# Antibody Fv designs against a bilaterian homeobox domain-containing protein

The starting design is an antibody Fv whose heavy chain (HC) and light chain (LC) loops rest against a helical surface of the target, a homeobox domain-containing protein from Bilateria. All structures and binding effects here are computed, not measured.

Target: MQSTRVRTVLNEKQLMTLKACYAANARPDAMMKEHLVEMTGLSPRVIRVWFQNKRCKDKKRQIAMKHLQQKAETV

Starting design: VH: EVQLQESGPSLVKPSQTLSLTCSVTGDSITNYIWNWIRKFPGNKLEYMGYILKSGLTLYNPSLESRISITRDTSKNQYYLQLNSVTTEDTATYFCARQPPFEAIEYWGQGTTLTVSS VL: QAVVTQESALTTSPGETVTLTCRSSTGAVTGAPLANWVQEKPDHLFTGLIGGTSSRAPGVPARFSGSLIGDKAALTITGAQTEDEAIYFCALLYGLIWVFGGGTKLTVL

Here is the predicted structure of the unmutated complex.
């Protein structure tokens, strides 16, 4: 069985670059991902998963904030 | 040591295409970003775009319809083309090398372009 | 479109500590944008000082440091020298495009 994934730890500069790109475009196309691969040295998979996880986290936060807003409005 | 030098015309007429060359000497080509940046009269800097060693480019959206950046690794040069220039493109143009996400460390001396009829 | 704001001019004296700031119109620098600091001396002599908000370029004197202060990027010169008289530009990174501030003219008297 060969399923153990190598976890990639992002350094501060890699993380900040992905965040800056995400702020401008949460769904980069394949060409933009190629730029990020060359600039960060991260694999295409690591970048793709990072963007997917970031979008998922932000969606969960939006849903939670909407529920809090609805609660406040009925009080 | 790494040196960058811009070359090209000093005067271009409106509606023409500007073409500049950045010549790089003493280079180490690993994982650098190769930038074009211009400085207008009045001391305002504008980032124009970059090319990577692989040939991938990214342009400032304000210039995207007019700009092209290319390179020739065999000559250790990269190039700027700016189409349909106007007097508002009058500036000093710089090429600059940058490690990703680090300081824009080495700049050329700049070449001044005047766009005038 | 993002606007990056800097002090237009600052005056200091040899040996003093001075801090230049860099502010984004689109939000706090503390989250997404990476800050870059560049020095311009007469005759278009540009030198990169700081990248990644706080990382000094090779050969840059240790008196130059970069940081985040509140919602701004900052360049601090600890023990300013007369040769530090120059124009200092910051740039913030938005979607892989640098946006430059207007520059701060530092006078060392």
């Amino acid at each position: 069985m060969q399923s153990t994934r190598v976890r990639t730890v992002l350094n501060e500069k890699q993380l900040m670059t992905l965040k800056a790109c995400y702020a401008a475009n949460a769904r980069p196309d394949a060409m933009m991902k190629e730029h990020l691969v060359e600039m960060t040295g991260l694999s295409p998979r690591v970048i793709r998963v990072w963007f997917q996880n970031k979008r998922c986290k932000d969606k969960k936060r939006q849903i939670a904030m909407k529920h809090l807003q609805q609660k406040a409005e009925t009080v | 040591e790494v040196q960058l030098q811009e070359s090209g015309p000093s005067l271009v007429k409106p509606s023409q295409t500007l073409s500049l060359t950045c010549s790089v000497t003493g280079d180490s080509i690993t994982n650098y970003i190769w930038n074009w940046i211009r400085k207008f009269p009045g001391n305002k800097l504008e980032y124009m775009g970059y090319i990577l060693k692989s040939g991938l480019t990214l342009y400032n959206p304000s210039l995207e319809s007019r700009i092209s950046i290319t390179r020739d690794t065999s000559k250790n040069q990269y190039y700027l083309q700016l189409n349909s220039v106007t007097t508002e493109d009058t500036a000093t143009y710089f090429c600059a090398r940058q490690p990703p996400f680090e300081a824009i460390e080495y700049w050329g001396q700049g070449t001044t372009l005047t766009v005038s009829s | 479109q993002a606007v990056v704001t800097q002090e237009s001019a600052l005056t200091t004296s040899p040996g003093e500590t001075v801090t230049l700031t860099c502010r984004s119109s689109t939000g706090a620098v503390t989250g997404a944008p990476l800050a870059n600091w560049v020095q311009e001396k007469p005759d278009h002599l540009f030198t990169g000082l700081i990248g990644g908000t706080s990382s000094r370029a090779p050969g840059v004197p240790a008196r130059f440091s970069g940081s985040l202060i509140g919602d701004k990027a900052a360049l601090t010169i600890t023990g300013a020298q007369t040769e530090d008289e120059a124009i200092y530009f910051c740039a913030l990174l938005y979607g892989l495009i640098w946006v430059f501030g207007g520059g701060t003219k530092l006078t060392v008297l």

Numbering is sequential along each chain. HC CDR-H2 lies along target E34, H35 and E38, while CDR-H3 reaches target K13, T17, M39 and T40. The LC meets target K13, M16, M32, L36 and M39. Each design is compared with the template, the best design so far.

## LC S55D

With LC S55D, the complex is predicted to hold about as well as before. In CDR-L2, a hydrogen bond to target K13 becomes a salt bridge, possibly redundant because HC E102 already pairs with that lysine. The template stands.

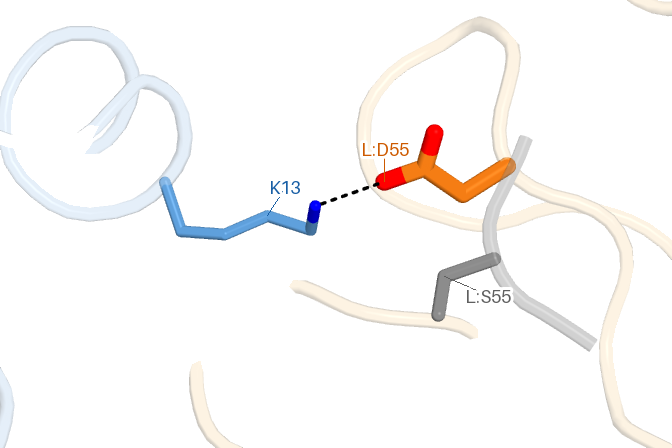
LC S55D beside target K13, with the old side chain gray, the new one orange and target residues blue. Each close-up shows one of several predicted models, with close polar atoms joined by dashes; the description keeps to bonds found in a majority of the models.

## HC L58I

The binder with HC L58I should bind far less avidly than the template. I58 adds target M32 to its contact with target H35, but the HC Y50 hydrogen bond to H35 and HC P100 packing on target M39 disappear. Branching near the backbone may disturb the fit. The swap is dropped.

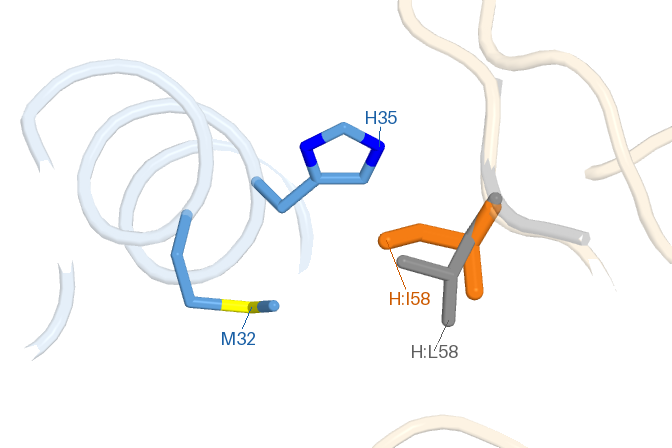
HC L58I with target M32 and H35.

## HC Y50M

Here HC Y50M is examined, and predicted binding is diminished. Tyrosine packs and hydrogen-bonds against target H35; methionine, lacking ring and hydroxyl, makes no lasting contact. HC I33 and P100 also lose target M39. Y50 stays.

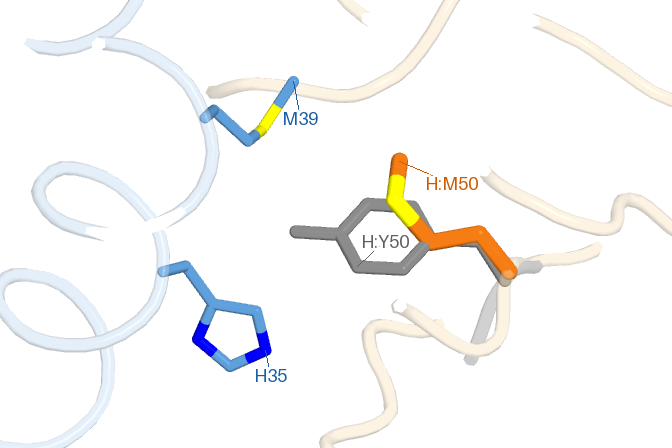
HC Y50M with target H35 and M39.

## HC L56N, LC L34F/L96Q

Carrying HC L56N and LC L34F/L96Q, the modelled complex appears far less stable. No reliable pose emerges. The leucines had covered target E34 and H35 (HC L56), M16 (LC L34), and M32, L36 and M39 (LC L96). Polar replacements may suit this packing poorly, but no swap is isolated, and none is kept.

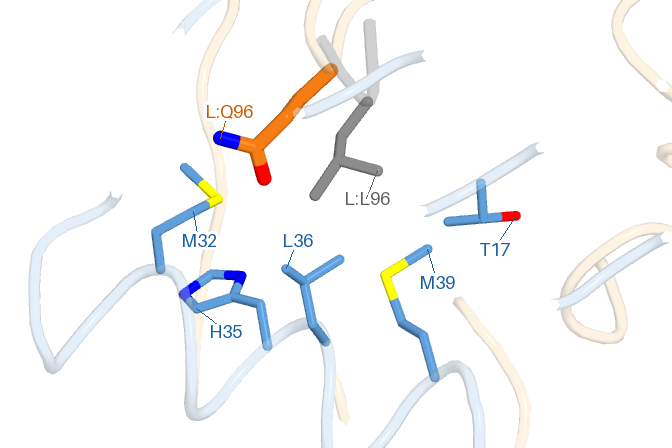
LC L96Q, laid onto the template's pose, with target T17, M32, H35, L36 and M39.

## HC L52V

Owing to HC L52V, the complex is expected to weaken. Both side chains rest against target E38, so the contacts leave the loss unexplained; valine may simply fill the space less well. L52 stays.

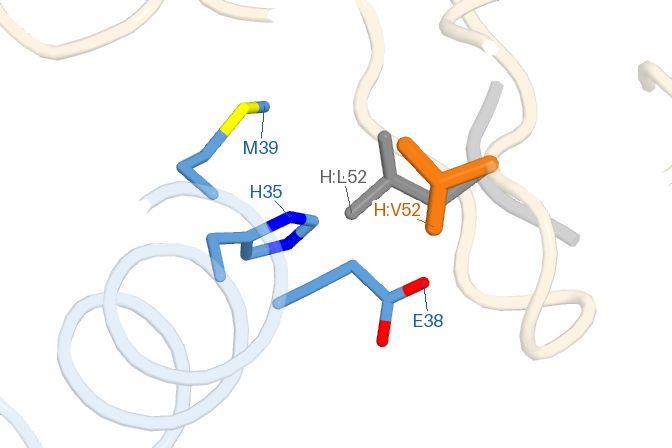
HC L52V with target H35, E38 and M39.

## HC F101L, LC P33S/S55D

The binder with HC F101L and LC P33S/S55D should bind more avidly. HC L101 keeps target K13 and T17 but gives up M39 and T40. LC D55 pairs with target K13, LC A32 gains target K19, and LC position 33 still makes no steady contact. S55D alone was neutral, suggesting that the other swaps or the combination matter. This becomes the template.

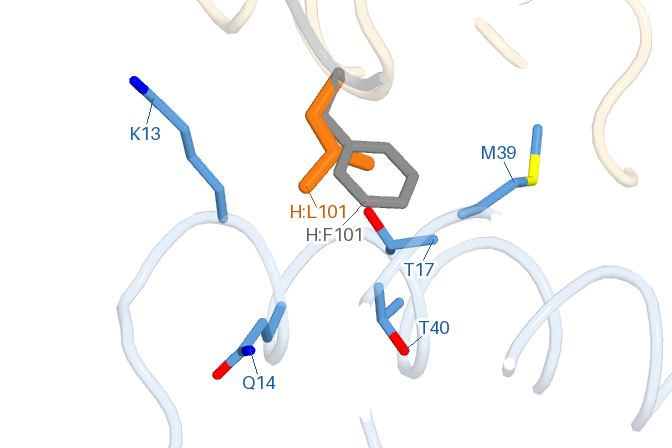
HC F101L with target K13, Q14, T17, M39 and T40.

## LC V29S

The next design tests LC V29S, and predicted binding is enhanced. Neither residue holds the target, so the effect is probably indirect, through CDR-L1 shape. LC S33, HC L58 and HC L101 gain target M16, M32 and M39, respectively, while LC A32 loses target K19. The swap joins the template.

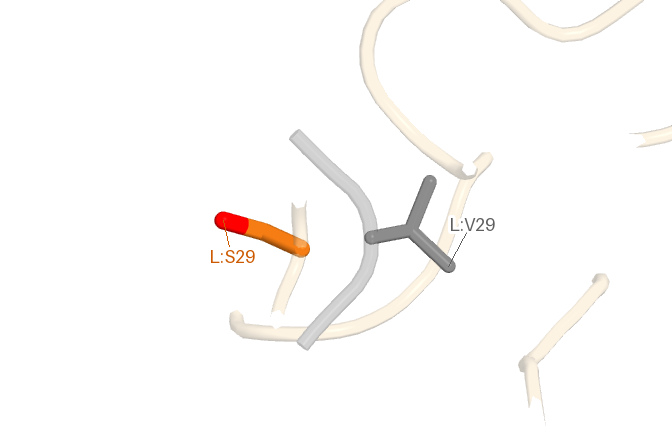
LC V29S, with the old binder laid onto the new pose and no target residue close enough to draw.

## HC I33T

Carrying HC I33T, the modelled complex appears about as stable as the template. This CDR-H1 position releases target M39, which HC L52 picks up, perhaps in compensation. HC L58 and LC L96 lose target H35. The template stands.

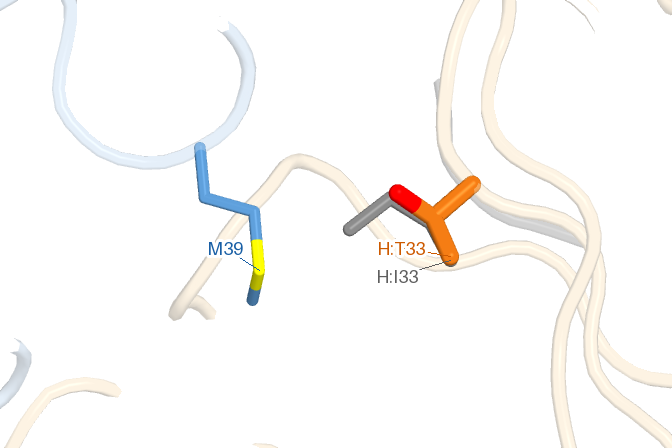
HC I33T with target M39.

## HC Y50D/S54I, LC L93H

Owing to HC Y50D/S54I and LC L93H, the complex is predicted to weaken sharply. Its pose is uncertain. The swaps remove side chains that hydrogen-bond to target H35 (HC Y50) and E38 (HC S54) and cover target A20 (LC L93). Any could contribute; all are dropped.

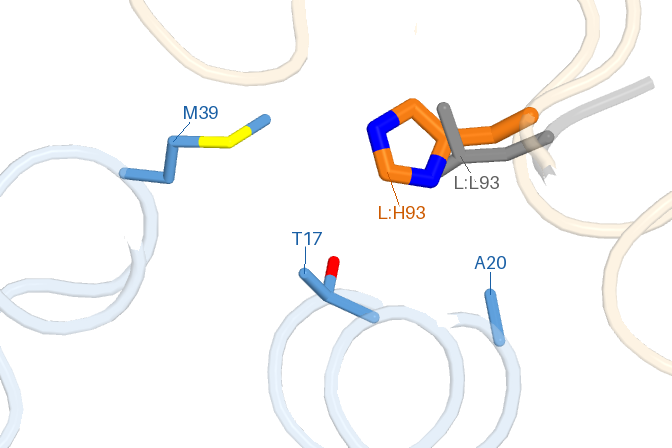
LC L93H with target T17, A20 and M39.

## HC K53N, LC L34Y/G52D

The binder with HC K53N and LC L34Y/G52D should bind far less avidly. It cannot be placed reliably. In the template, the HC K53 backbone bonds to target E38, LC L34 covers target K13, M16 and T17, and LC G52 grazes K13. Larger LC side chains may crowd that helix. None is kept.

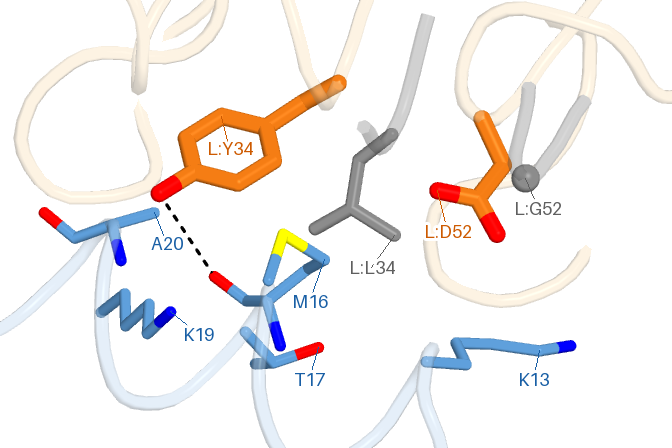
LC L34Y/G52D with target K13, M16, T17, K19 and A20.

## HC Y50R/L52I, LC L34F

Here HC Y50R/L52I and LC L34F are examined, and predicted binding is greatly diminished. HC R50 only brushes target H35 and M39, losing tyrosine's hydrogen bond, and HC I33 releases M39. HC I52 lies against target H35 and E38, while LC F34 preserves leucine's contacts. Losing Y50 is a plausible cause, though not isolated. The template stands.

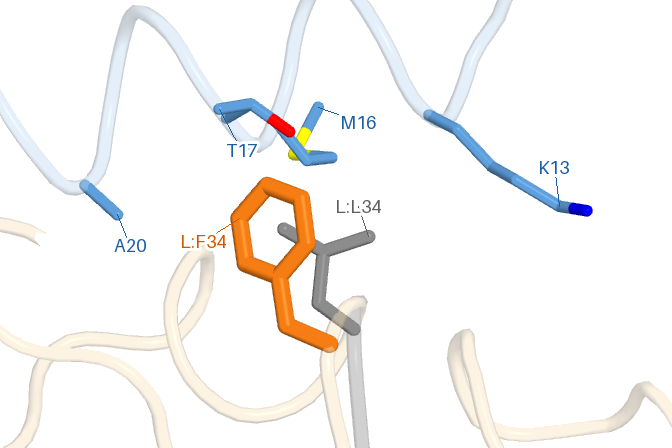
LC L34F with target K13, M16, T17 and A20.

## HC L52K/L101N/E102D

Carrying HC L52K/L101N/E102D, the modelled complex appears far less stable. K52 meets target E38 without a salt bridge, and the HC K53 and S54 backbone bonds to E38 vanish. N101 trades packing on target K13, T17 and M39 for hydrogen bonds, while the shorter D102 loses the K13 salt bridge. The new polar contacts apparently cannot compensate, and the swaps are dropped.

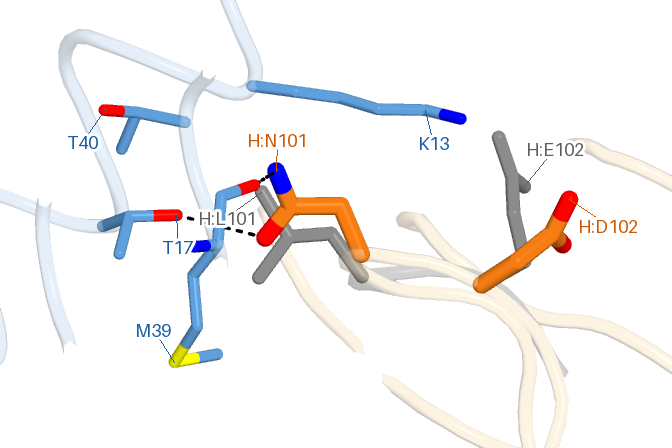
HC L101N/E102D with target K13, T17, M39 and T40.

## HC P99E

With HC P99E, the complex is expected to hold much as before. Neither residue at this CDR-H3 position engages the target steadily, which may explain the tolerance, although LC Y94 loses target A23. P99 stays.

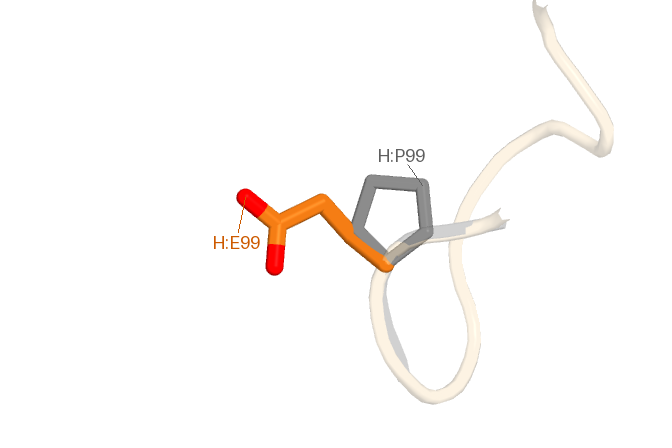
HC P99E, with no target residue close enough to draw.

## LC Y94S

The binder with LC Y94S should bind about as avidly as the template. Serine abandons tyrosine's packing on target A23 and A24, and the backbone bond between LC G95 and target A20 goes too. This CDR-L3 edge seems to contribute little. The template stands.

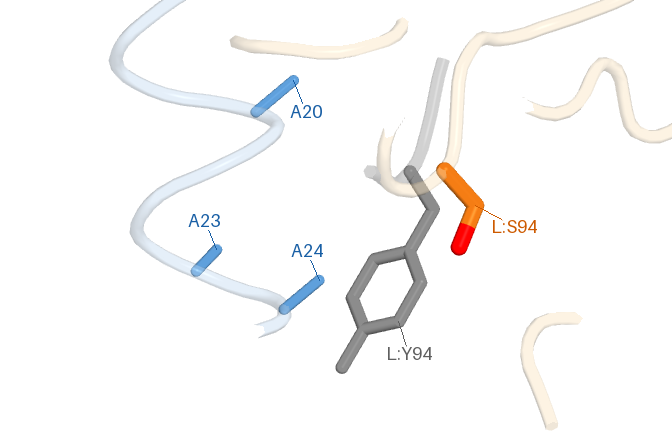
LC Y94S with target A20, A23 and A24.

## HC P100V/E105D, LC G31D/A32P

This design tests HC P100V/E105D and LC G31D/A32P, and predicted binding is enhanced. LC D31 forms a salt bridge with target K19, where glycine made no steady contact. HC V100 keeps target M39, LC P32 grazes target M16, and HC position 105 remains outside the interface. HC I33, LC S33 and LC L34 lose packing on target M39, M16 and T17, respectively. The new charge pair may help, but credit cannot be assigned. All four swaps join the template.

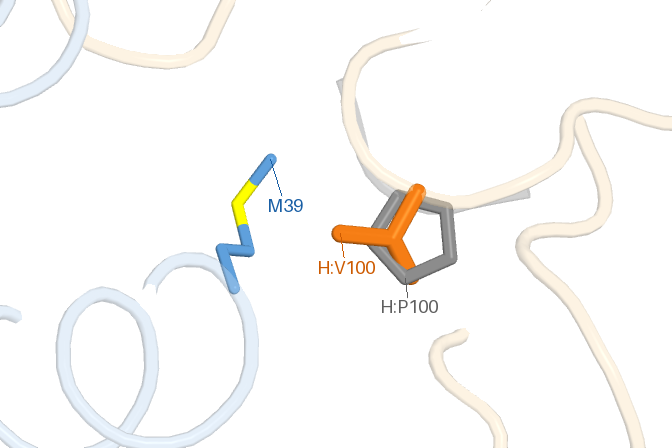
HC P100V with target M39.

## LC S33E

Carrying LC S33E, the modelled complex appears about as stable as the template. Serine skims target M16 and A20; glutamate skims only M16 and finds no charged partner, while LC P32 settles against M16. S33 stays.

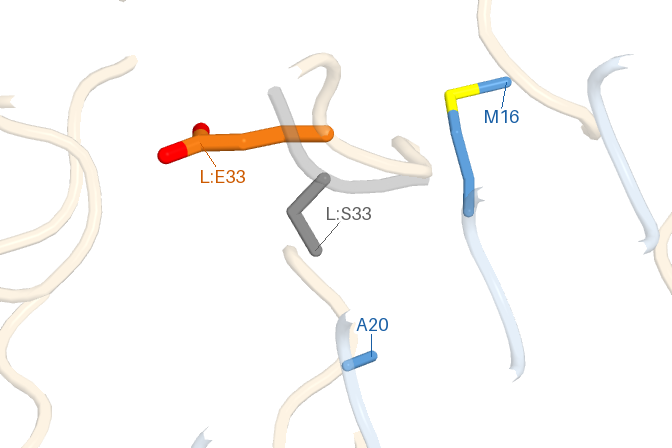
LC S33E with target M16 and A20.

## LC L96M

Owing to LC L96M, the complex is predicted to weaken. Methionine retains target M32, L36 and M39, and HC I33 regains M39, so the contacts do not explain the loss. Leucine's less flexible, branched shape may suit this hydrophobic patch better. L96 stays.

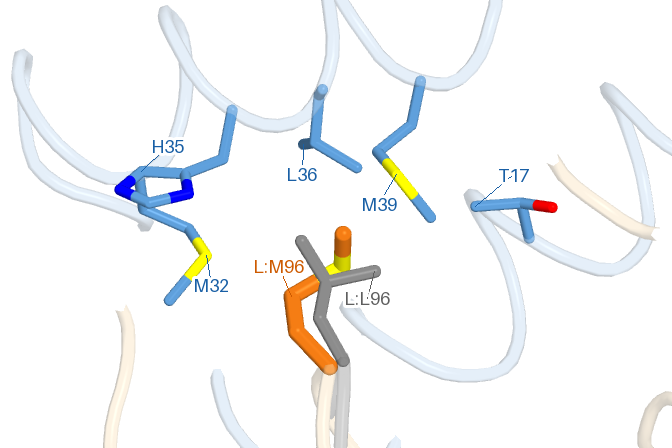
LC L96M with target T17, M32, H35, L36 and M39.

## HC K53N/S54H/L101Y, LC D31E

The binder with HC K53N/S54H/L101Y and LC D31E should bind far less avidly. HC N53 and H54 lose the hydrogen bonds to target E38, and HC L52 and L58 release target H35 and M32, respectively. HC Y101 leaves target T17, packs against K13 and Q14, and bonds to the M39 backbone. LC E31 preserves the target K19 salt bridge. A loosened CDR-H2 is a plausible cause. None is kept.

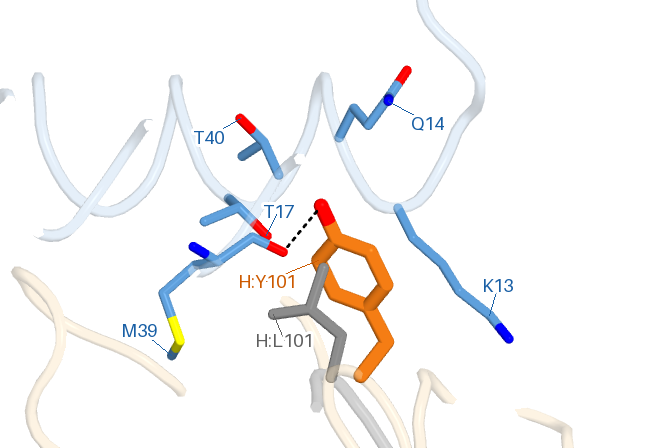
HC L101Y with target K13, Q14, T17, M39 and T40.

## What the target wants from a binder

The best design overall carries HC P100V/F101L/E105D and LC V29S/G31D/A32P/P33S/S55D. It has a confidently modelled interface and is predicted to bind far better than the starting design.

Final design: VH: EVQLQESGPSLVKPSQTLSLTCSVTGDSITNYIWNWIRKFPGNKLEYMGYILKSGLTLYNPSLESRISITRDTSKNQYYLQLNSVTTEDTATYFCARQPVLEAIDYWGQGTTLTVSS VL: QAVVTQESALTTSPGETVTLTCRSSTGASTDPSLANWVQEKPDHLFTGLIGGTSDRAPGVPARFSGSLIGDKAALTITGAQTEDEAIYFCALLYGLIWVFGGGTKLTVL

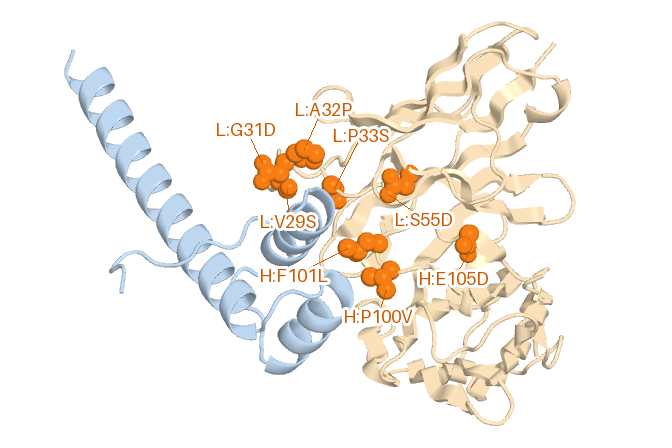
The whole final complex, with the target pale blue, the binder pale orange and side chains that differ from the start as orange spheres.

Around target H35 and E38, the predictions favor an intact CDR-H2: tyrosine at HC 50 for packing and hydrogen bonding, and leucines at HC 52 and 58. HC K53, S54 and L56 also belong to this grip, though they are tested only in combinations.

The methionine-rich surface favors aliphatic side chains: LC L96 on target M32, L36 and M39, HC V100 and L101 on M39, and LC L34 on M16. Acidic residues complement the target's lysines, with HC E102 and LC D55 at K13 and LC D31 at K19, although no salt bridge is shown to help alone. Away from the interface, serine is favored over valine at LC 29.

HC 33 and 99 and LC 33 and 94 tolerate the single swaps tried. The predictions argue against replacing HC Y50, against even conservative swaps at HC L52, HC L58 and LC L96, and, less certainly, against aromatics at LC 34 or sacrificing the hydrogen bonds to target E38.